Scientist: The target is the outer membrane protein TolC from Enterobacterales: MSKWRALTLQEKAAGIQDVTYQTDQQTLILNTATAYFNVLSAIDTLSYTEAQKQAIYRQLDQTTQRFNVGLVAITDVQNARSQYDSVLANEVTARNNLDNAVESLRQVTGNYYPQLSSLNVDGFKTNKPETVNALLKEAGKPQPLAAAGSPEPGPGA

The starting design is an 80-residue minibinder: SDEELEELAEKVVETAEKFIDGVEELLEKKREYDEVLRSGDADPEEIAEKAEEVREAVAKAEETGREFLQALIELLEALS

Predicted complex (target, then binder):
Amino acid sequence: MSKWRALTLQEKAAGIQDVTYQTDQQTLILNTATAYFNVLSAIDTLSYTEAQKQAIYRQLDQTTQRFNVGLVAITDVQNARSQYDSVLANEVTARNNLDNAVESLRQVTGNYYPQLSSLNVDGFKTNKPETVNALLKEAGKPQPLAAAGSPEPGPGA
Amino acid sequence: SDEELEELAEKVVETAEKFIDGVEELLEKKREYDEVLRSGDADPEEIAEKAEEVREAVAKAEETGREFLQALIELLEALS
């Protein structure tokens, strides 16, 4: 009963139809899992934006140095600065999106206290919903956080 | 049992709150790091220190996130 199995796309579609008959308890757990993975996705996006920012900063720094010794025109520096400003704006968006994802997760966890007394020990046993099994399959993958989030040491070079 | 399910649900909430705290700390360390970079006044040692703080916050968020997901899976298994 507690063993997990990978599901095909066809099983995923059937599980979605079965969710129509699921208890409020399973719905809460699915919403919780969804909110968790949205936070992970937002962290991954922020990490991607940080990597872009570091690369473009190095380009801006290098172009500025070349301008200072007369190798490139001021318009080259202005273009590099414009690219850097654009990625700074993207980073603000990515941080706000992560903030919003965290607040969504917080709201879902707040729903658990009203729902705890409705949890049924005997549980409605049915086919495991495709969505739940898809999320558990996703949980078996390497965490995006392991590949992401960390700036490189010494961003100045 | 009802008691077991309540304990598992409480663990889900507890671990979710720890994960949320970890992610909020990550956001704070990221903001501090970006401020150091933006100011242009920091020496390389300060920049490296702030970068390490961000990496530590990521690792902590990863740890708390795994615990949260595990608690969620355990609750789901008990309902099955």

Where does it sit?

Colleague: Its two helices lie across a mostly helical face of the target. That face runs from I29, T32 and Y36, through V39, I43, L98, V102 and L105, to a polar region around E50, K53 and R95. Every structure and binding outcome here is computed, not measured.

Scientist: With the starting design as the incumbent, does L72->Y + E77->V weaken the binder's hold?

Colleague: Yes, the predicted hold is greatly reduced, and no reliable pose emerges. Binder L72 rests against target I29, T32 and A33, where tyrosine may be too bulky. E77 has no steady partner, but its replacement could also contribute.

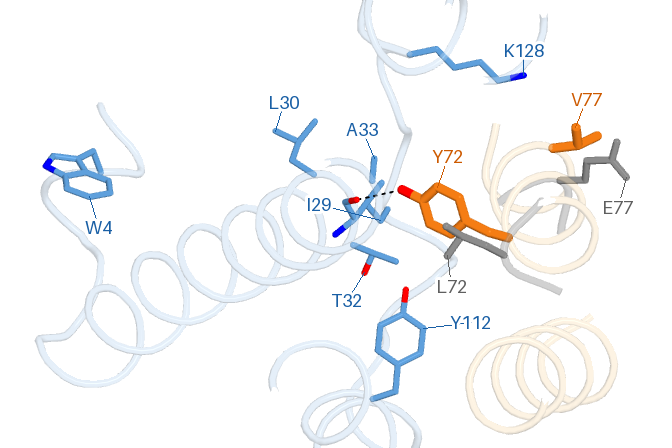
L72->Y + E77->V near target I29, T32 and A33, with old side chains gray, new ones orange and target residues blue. The close-ups each come from a single predicted structure, whose polar contacts are dashed; the description keeps to bonds found in a majority of the models.

Scientist: If F19->W + E77->V were made, would binding suffer?

Colleague: Yes, predicted binding suffers badly. Binder F19 nestles among target Y36, V39 and L105. In the variant's different pose, W19 meets target Q26, I29 and L30, while V77 touches Q115. The larger ring may not fit the original site, though E77->V is common to both setbacks.

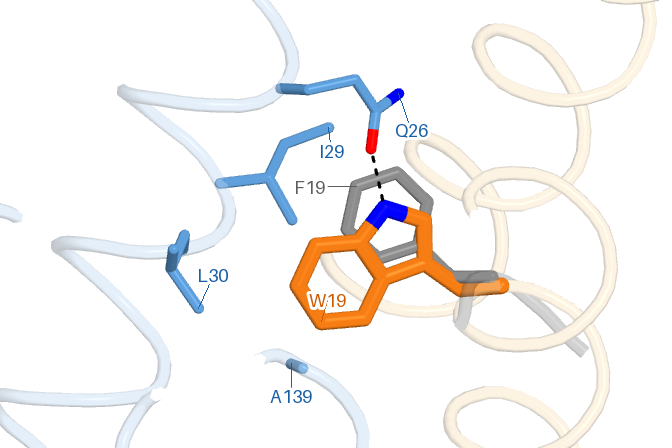
F19->W with target Q26, I29 and L30, the old binder overlaid on the new pose.

Scientist: Would D2->L + E6->D tighten or loosen the grip?

Colleague: Loosen it sharply, in the prediction, leaving no dependable pose. Binder D2 only grazes target L119 and V121, and E6 has no steady partner, so the contacts don't explain this.

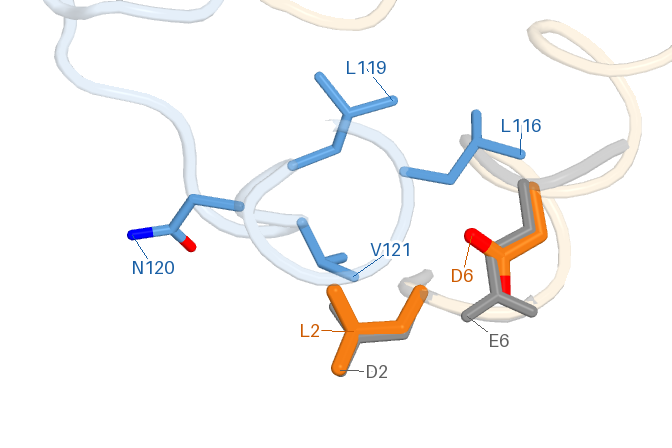
D2->L + E6->D near target L119, N120 and V121, the variant overlaid on the earlier pose.

Scientist: Does L5->I + R55->L reduce the hold?

Colleague: Yes, the modelled hold drops steeply. Binder L5 leans on target V121, which I5 only brushes. R55 lies against target S150 and hydrogen-bonds to the backbone of P151. Leucine's side chain cannot make that bond, and L55 finds no steady partner.

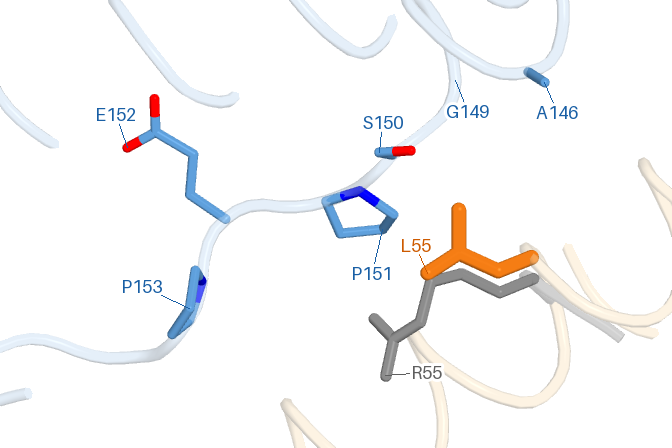
R55->L near target S150 and P151.

Scientist: Would binding suffer with F19->L + L76->F?

Colleague: Yes, it is predicted to suffer severely, with no trustworthy pose. Leucine may underfill the space binder F19 occupies, while phenylalanine may crowd L76's partners, target I29 and V132. Either could be responsible.

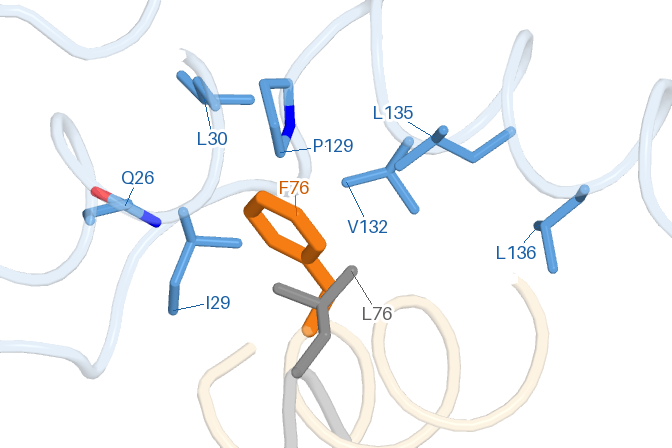
L76->F near target I29, V132 and L136.

Scientist: Is the grip tighter or looser with Y33->A + F68->Q?

Colleague: Far looser, as modelled, and the pose is uncertain. Alanine cannot make binder Y33's hydrogen bond to target Q54. Glutamine puts a polar amide where F68's ring meets target T32, Y36 and L105, plausibly a poor match for that largely nonpolar patch.

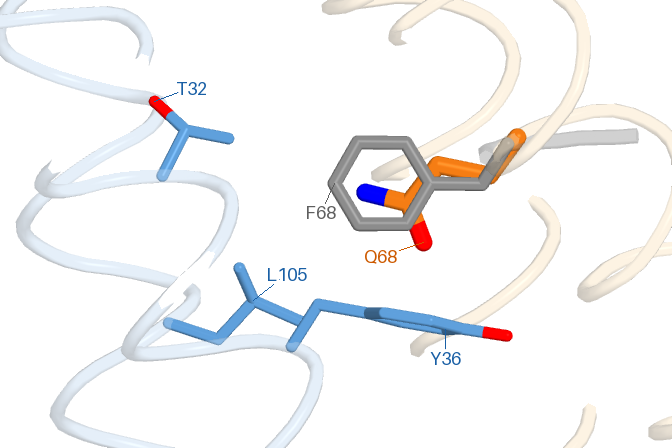
F68->Q near target T32, Y36 and L105, the variant overlaid on the earlier pose.

Scientist: Does L5->N + V12->I weaken the hold?

Colleague: No, the predicted hold is about the same, so the starting design stays. The pose shifts and binder N5 gives up target V121, while I12 keeps valine's contact with Y112. The V121 contact looks dispensable, which casts suspicion on R55->L in the earlier pair.

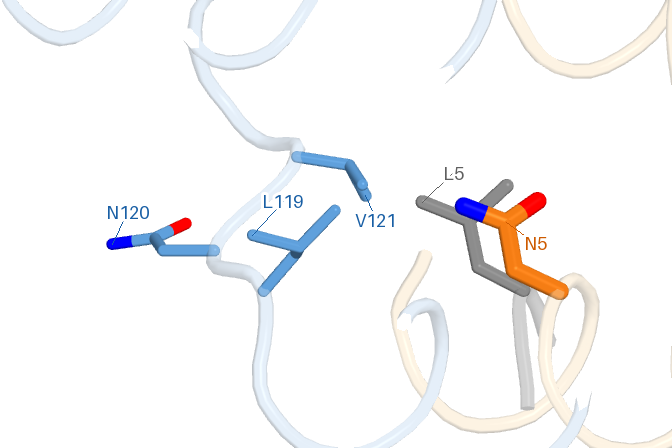
L5->N near target L119, N120 and V121.

Scientist: If E10->L + Y33->S were made, would binding suffer?

Colleague: No, predicted binding improves, and this variant becomes the incumbent. Binder E10 has no steady partner, whereas L10 reaches target T131 and V132. S33 trades tyrosine's contacts with target Q54 and P151 for hydrogen bonds to E50 and K53. A small hydroxyl may suit that charged region, but the pose shifts and neither replacement can take sole credit.

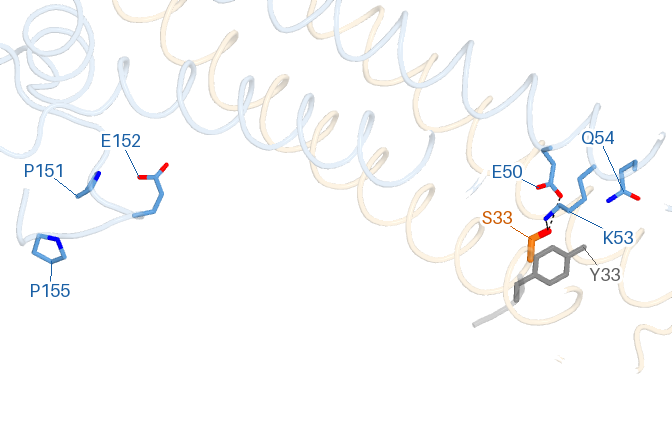
Y33->S near target E50, K53 and Q54.

Scientist: Would E6->Q + I20->R tighten or loosen the new incumbent's grip?

Colleague: Loosen it greatly, by prediction, with no reliable pose. Binder I20 sits against target L105 and R106, so arginine would bring positive charge to a nonpolar contact beside another arginine. That seems the likelier problem, although E6 now touches target K128 and V132, and Q6 lacks its charge.

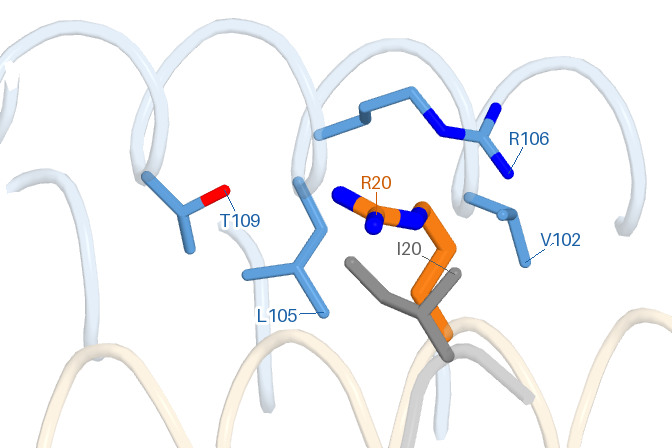
I20->R near target V102, L105 and R106, the variant overlaid on the earlier pose.

Scientist: Does E17->K + E24->F reduce the hold?

Colleague: Yes, the computed hold is much weaker. Binder E17's hydrogen bond to target Y113 disappears. F24 still touches target R106, but cannot form E24's salt bridge. Those losses may outweigh removing a negative charge near target D99.

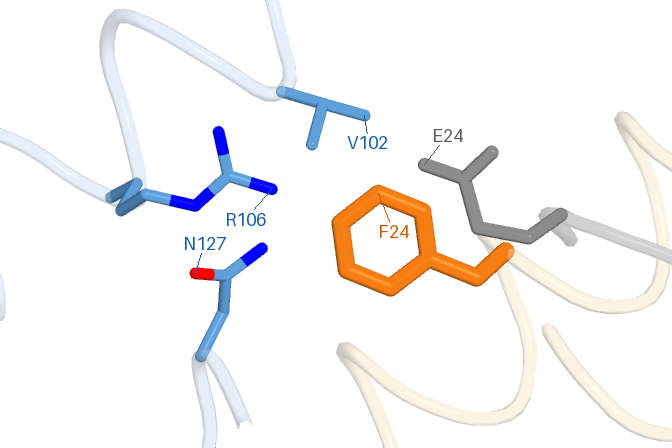
E24->F near target V102 and R106.

Scientist: Would K30->W + F68->R hurt binding?

Colleague: Yes, heavily in the prediction, and no convincing pose remains. Tryptophan loses binder K30's salt bridge to target E50 and adds bulk near L46, E91 and R95. Arginine puts a charge where F68 meets target Y36 and L105. Either could account for it.

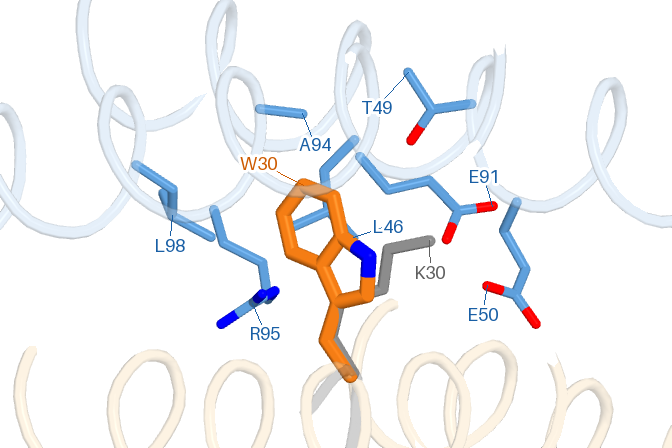
K30->W near target L46, E50, E91 and R95, the variant overlaid on the earlier pose.

Scientist: Does D2->M + S33->N tighten or loosen the grip?

Colleague: Likely neither, as modelled, and the incumbent stands. Binder M2 settles against target L119, where D2 only grazed K128. N33 merely brushes target E50 and Q54, losing serine's hydrogen bonds. The changes may offset each other, or neither may matter much.

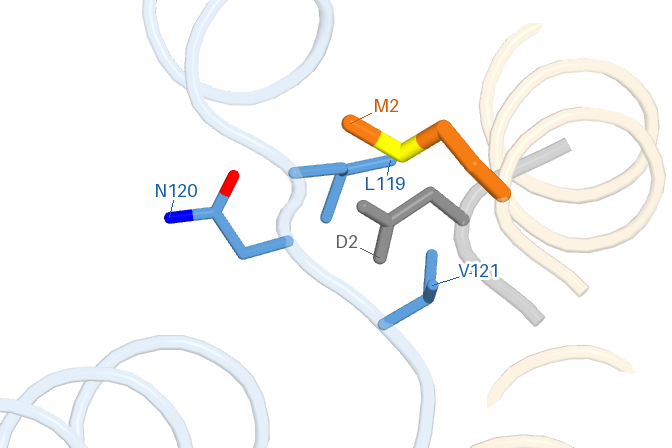
D2->M near target L119 and V121, the old binder overlaid on the new pose.

Scientist: Does K30->T + K60->E weaken the hold?

Colleague: No, the predicted hold becomes firmer, making this the incumbent. Binder T30 gives up the salt bridge to target E50, but touches E50 and L46 and hydrogen-bonds to R95. It also removes a positive charge near target K53. In the shifted pose, binder I20 gains target V102 and V23 regains I43. Position 60 has no steady partner either way, so threonine is the likelier cause, though charge can act at a distance.

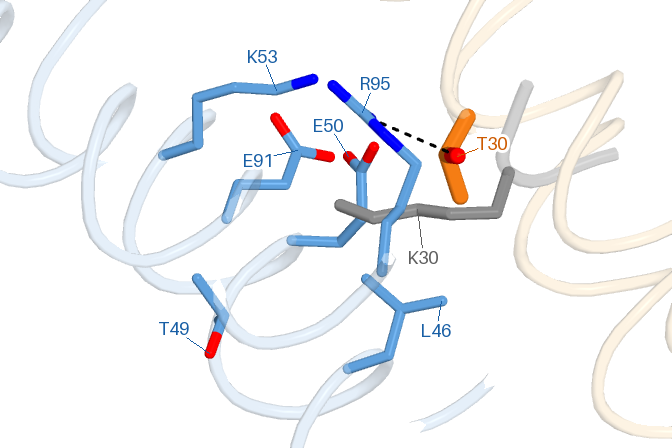
K30->T near target L46, E50, K53 and R95.

Scientist: If L27->I + E62->L were made on that incumbent, would binding suffer?

Colleague: No, it is expected to hold steady. Binder I27 keeps target R95 and L98 and adds D99. L62 touches target I43 and removes a negative charge near D44. These apparent gains bring no clear benefit, so neither replacement is kept.

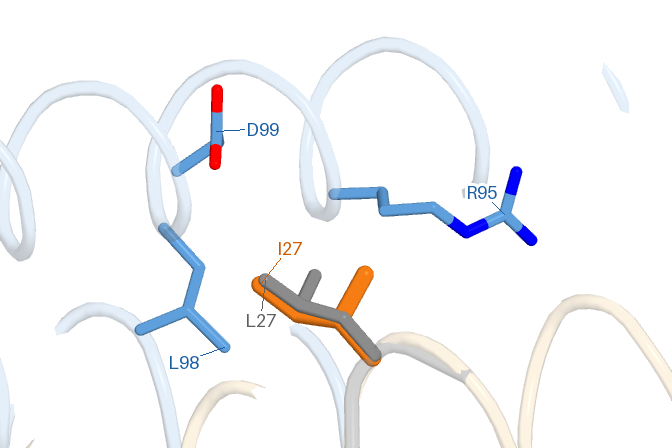
L27->I with target R95, L98 and D99, the old binder overlaid on the new pose.

Scientist: Would V13->L + E17->Q tighten or loosen the grip?

Colleague: Neither, the prediction suggests. Binder L13 keeps target Y112 and Y113 and extends to T109 and L135, while Q17 loses the hydrogen bond to Y113. That bond seems expendable here, which points toward E24->F in the earlier pair, though lysine at 17 may be costlier than glutamine.

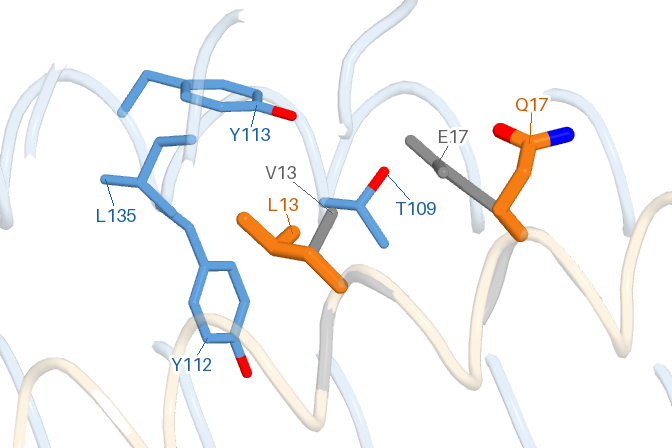
V13->L + E17->Q near target T109, Y112, Y113 and L135, the old binder overlaid on the new pose.

Scientist: Does L75->E + L79->V reduce the hold?

Colleague: No, the modelled hold is essentially unaffected. Binder E75 still touches target I29 and adds hydrogen bonds to Q25 and Y112, so its charged tip finds polar partners. The shorter V79 keeps target Q25 but exchanges I29 for Q26.

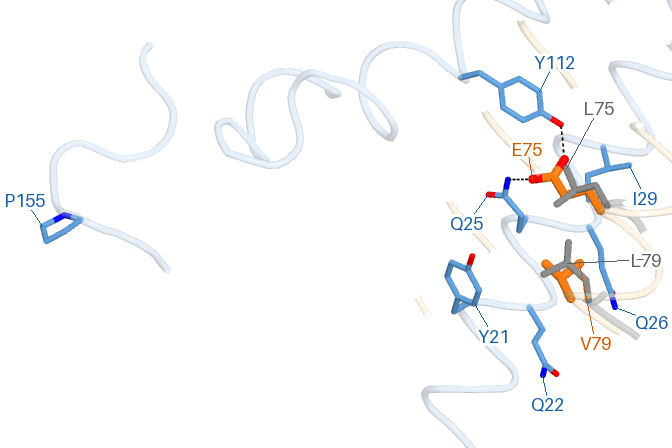
L75->E + L79->V near target Q25, Q26, I29 and Y112.

Scientist: Would binding suffer with A51->E + R66->D?

Colleague: No, predicted binding stays level. Binder E51 keeps target Q54 and adds a salt bridge to R58, while position 66 only skims target Y36 with either charge. A salt bridge at the rim may gain little because water competes for both partners.

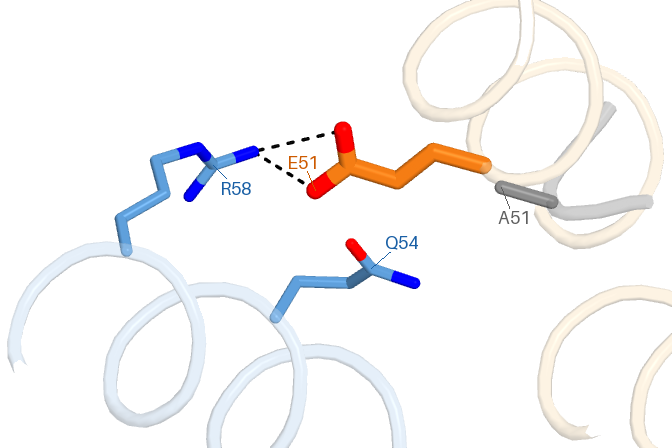
A51->E with target Q54 and R58.

Scientist: Is the grip tighter or looser with K18->E + L75->E?

Colleague: Likely neither, as computed. Binder position 18 has no steady partner before or after. E75 again keeps target I29 and hydrogen-bonds to Q25 and Y112, so glutamate looks tolerated there without being an improvement.

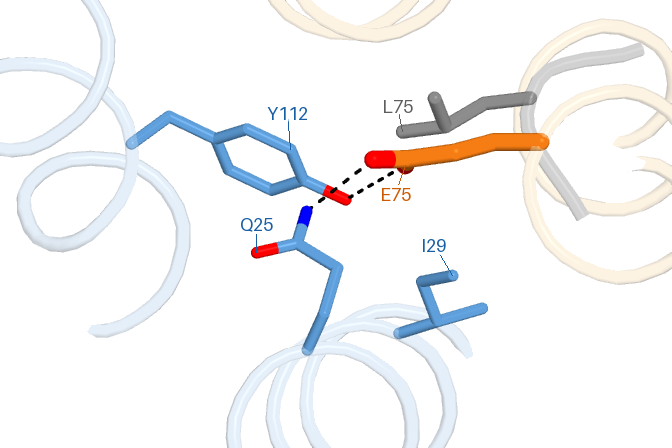
L75->E with target Q25, I29 and Y112.

Scientist: Does L26->Y + L72->I weaken the hold?

Colleague: No, the predicted hold barely changes. Binder Y26 keeps target L46, trades I43 for L98 and hydrogen-bonds to the backbone of S47. I72 retains target I29, T32 and A33 and adds Y36, suggesting that a side chain of leucine's size fits there.

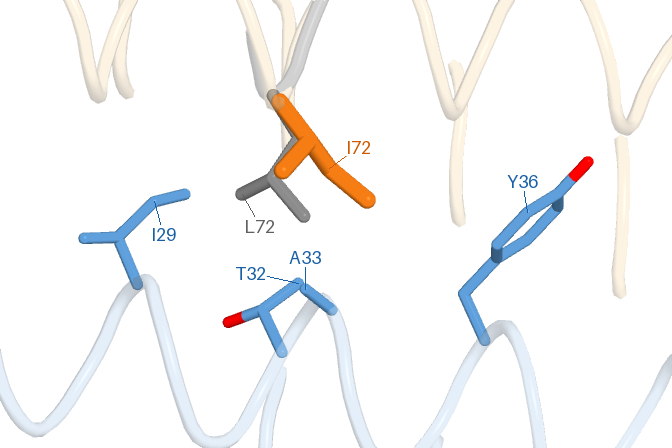
L72->I with target I29, T32, A33 and Y36, the old binder overlaid on the new pose.

Scientist: Which design is best overall?

Colleague: The incumbent carrying E10->L + K30->T + Y33->S + K60->E. It is predicted to bind far better than the start, with a confidently modelled interface. Its sequence is: SDEELEELALKVVETAEKFIDGVEELLEKTRESDEVLRSGDADPEEIAEKAEEVREAVAEAEETGREFLQALIELLEALS

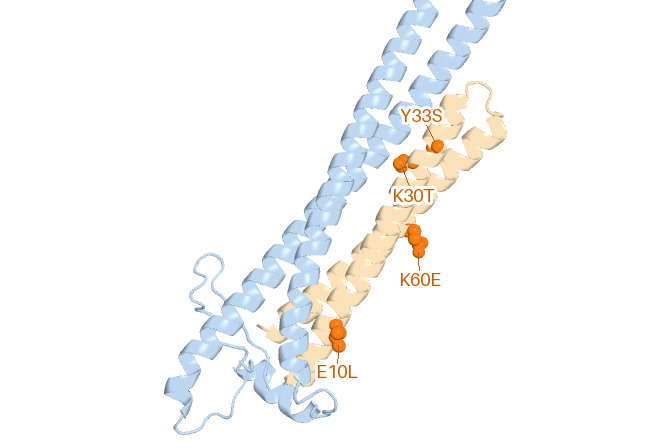
The whole final complex, target pale blue and binder pale orange, with side chains that differ from the start as orange spheres.

Scientist: So what does this target want from a binder?

Colleague: The predictions favor a nonpolar core. Binder F19, I20, V23, L26 and L27 cover the target from Y36 and I43 across to L98, V102 and L105. On the second helix, F68 meets target T32, Y36 and L105, while leucine or isoleucine at 72 and leucine at 76 cover I29. Nonpolar side chains at binder positions 10, 12 and 13 extend the contact to target Y112, Y113 and L116.

Toward the target's polar region, the predictions favor small hydroxyl side chains, with binder T30 bonding to target R95 and S33 ending up bonded to Q54. They also favor keeping binder E24 opposite target R106, and D34 pairs with target K53 and R95, though it is never varied.

The predictions argue against resizing binder F19, placing large rings at 30, 72 or 76, and putting polar or charged side chains at 20 or 68. Each warning comes from paired replacements, so the blame is inferred. Binder positions 18, 51, 66 and 75 tolerate acidic side chains, but extra contacts at the rim bring no clear predicted gain.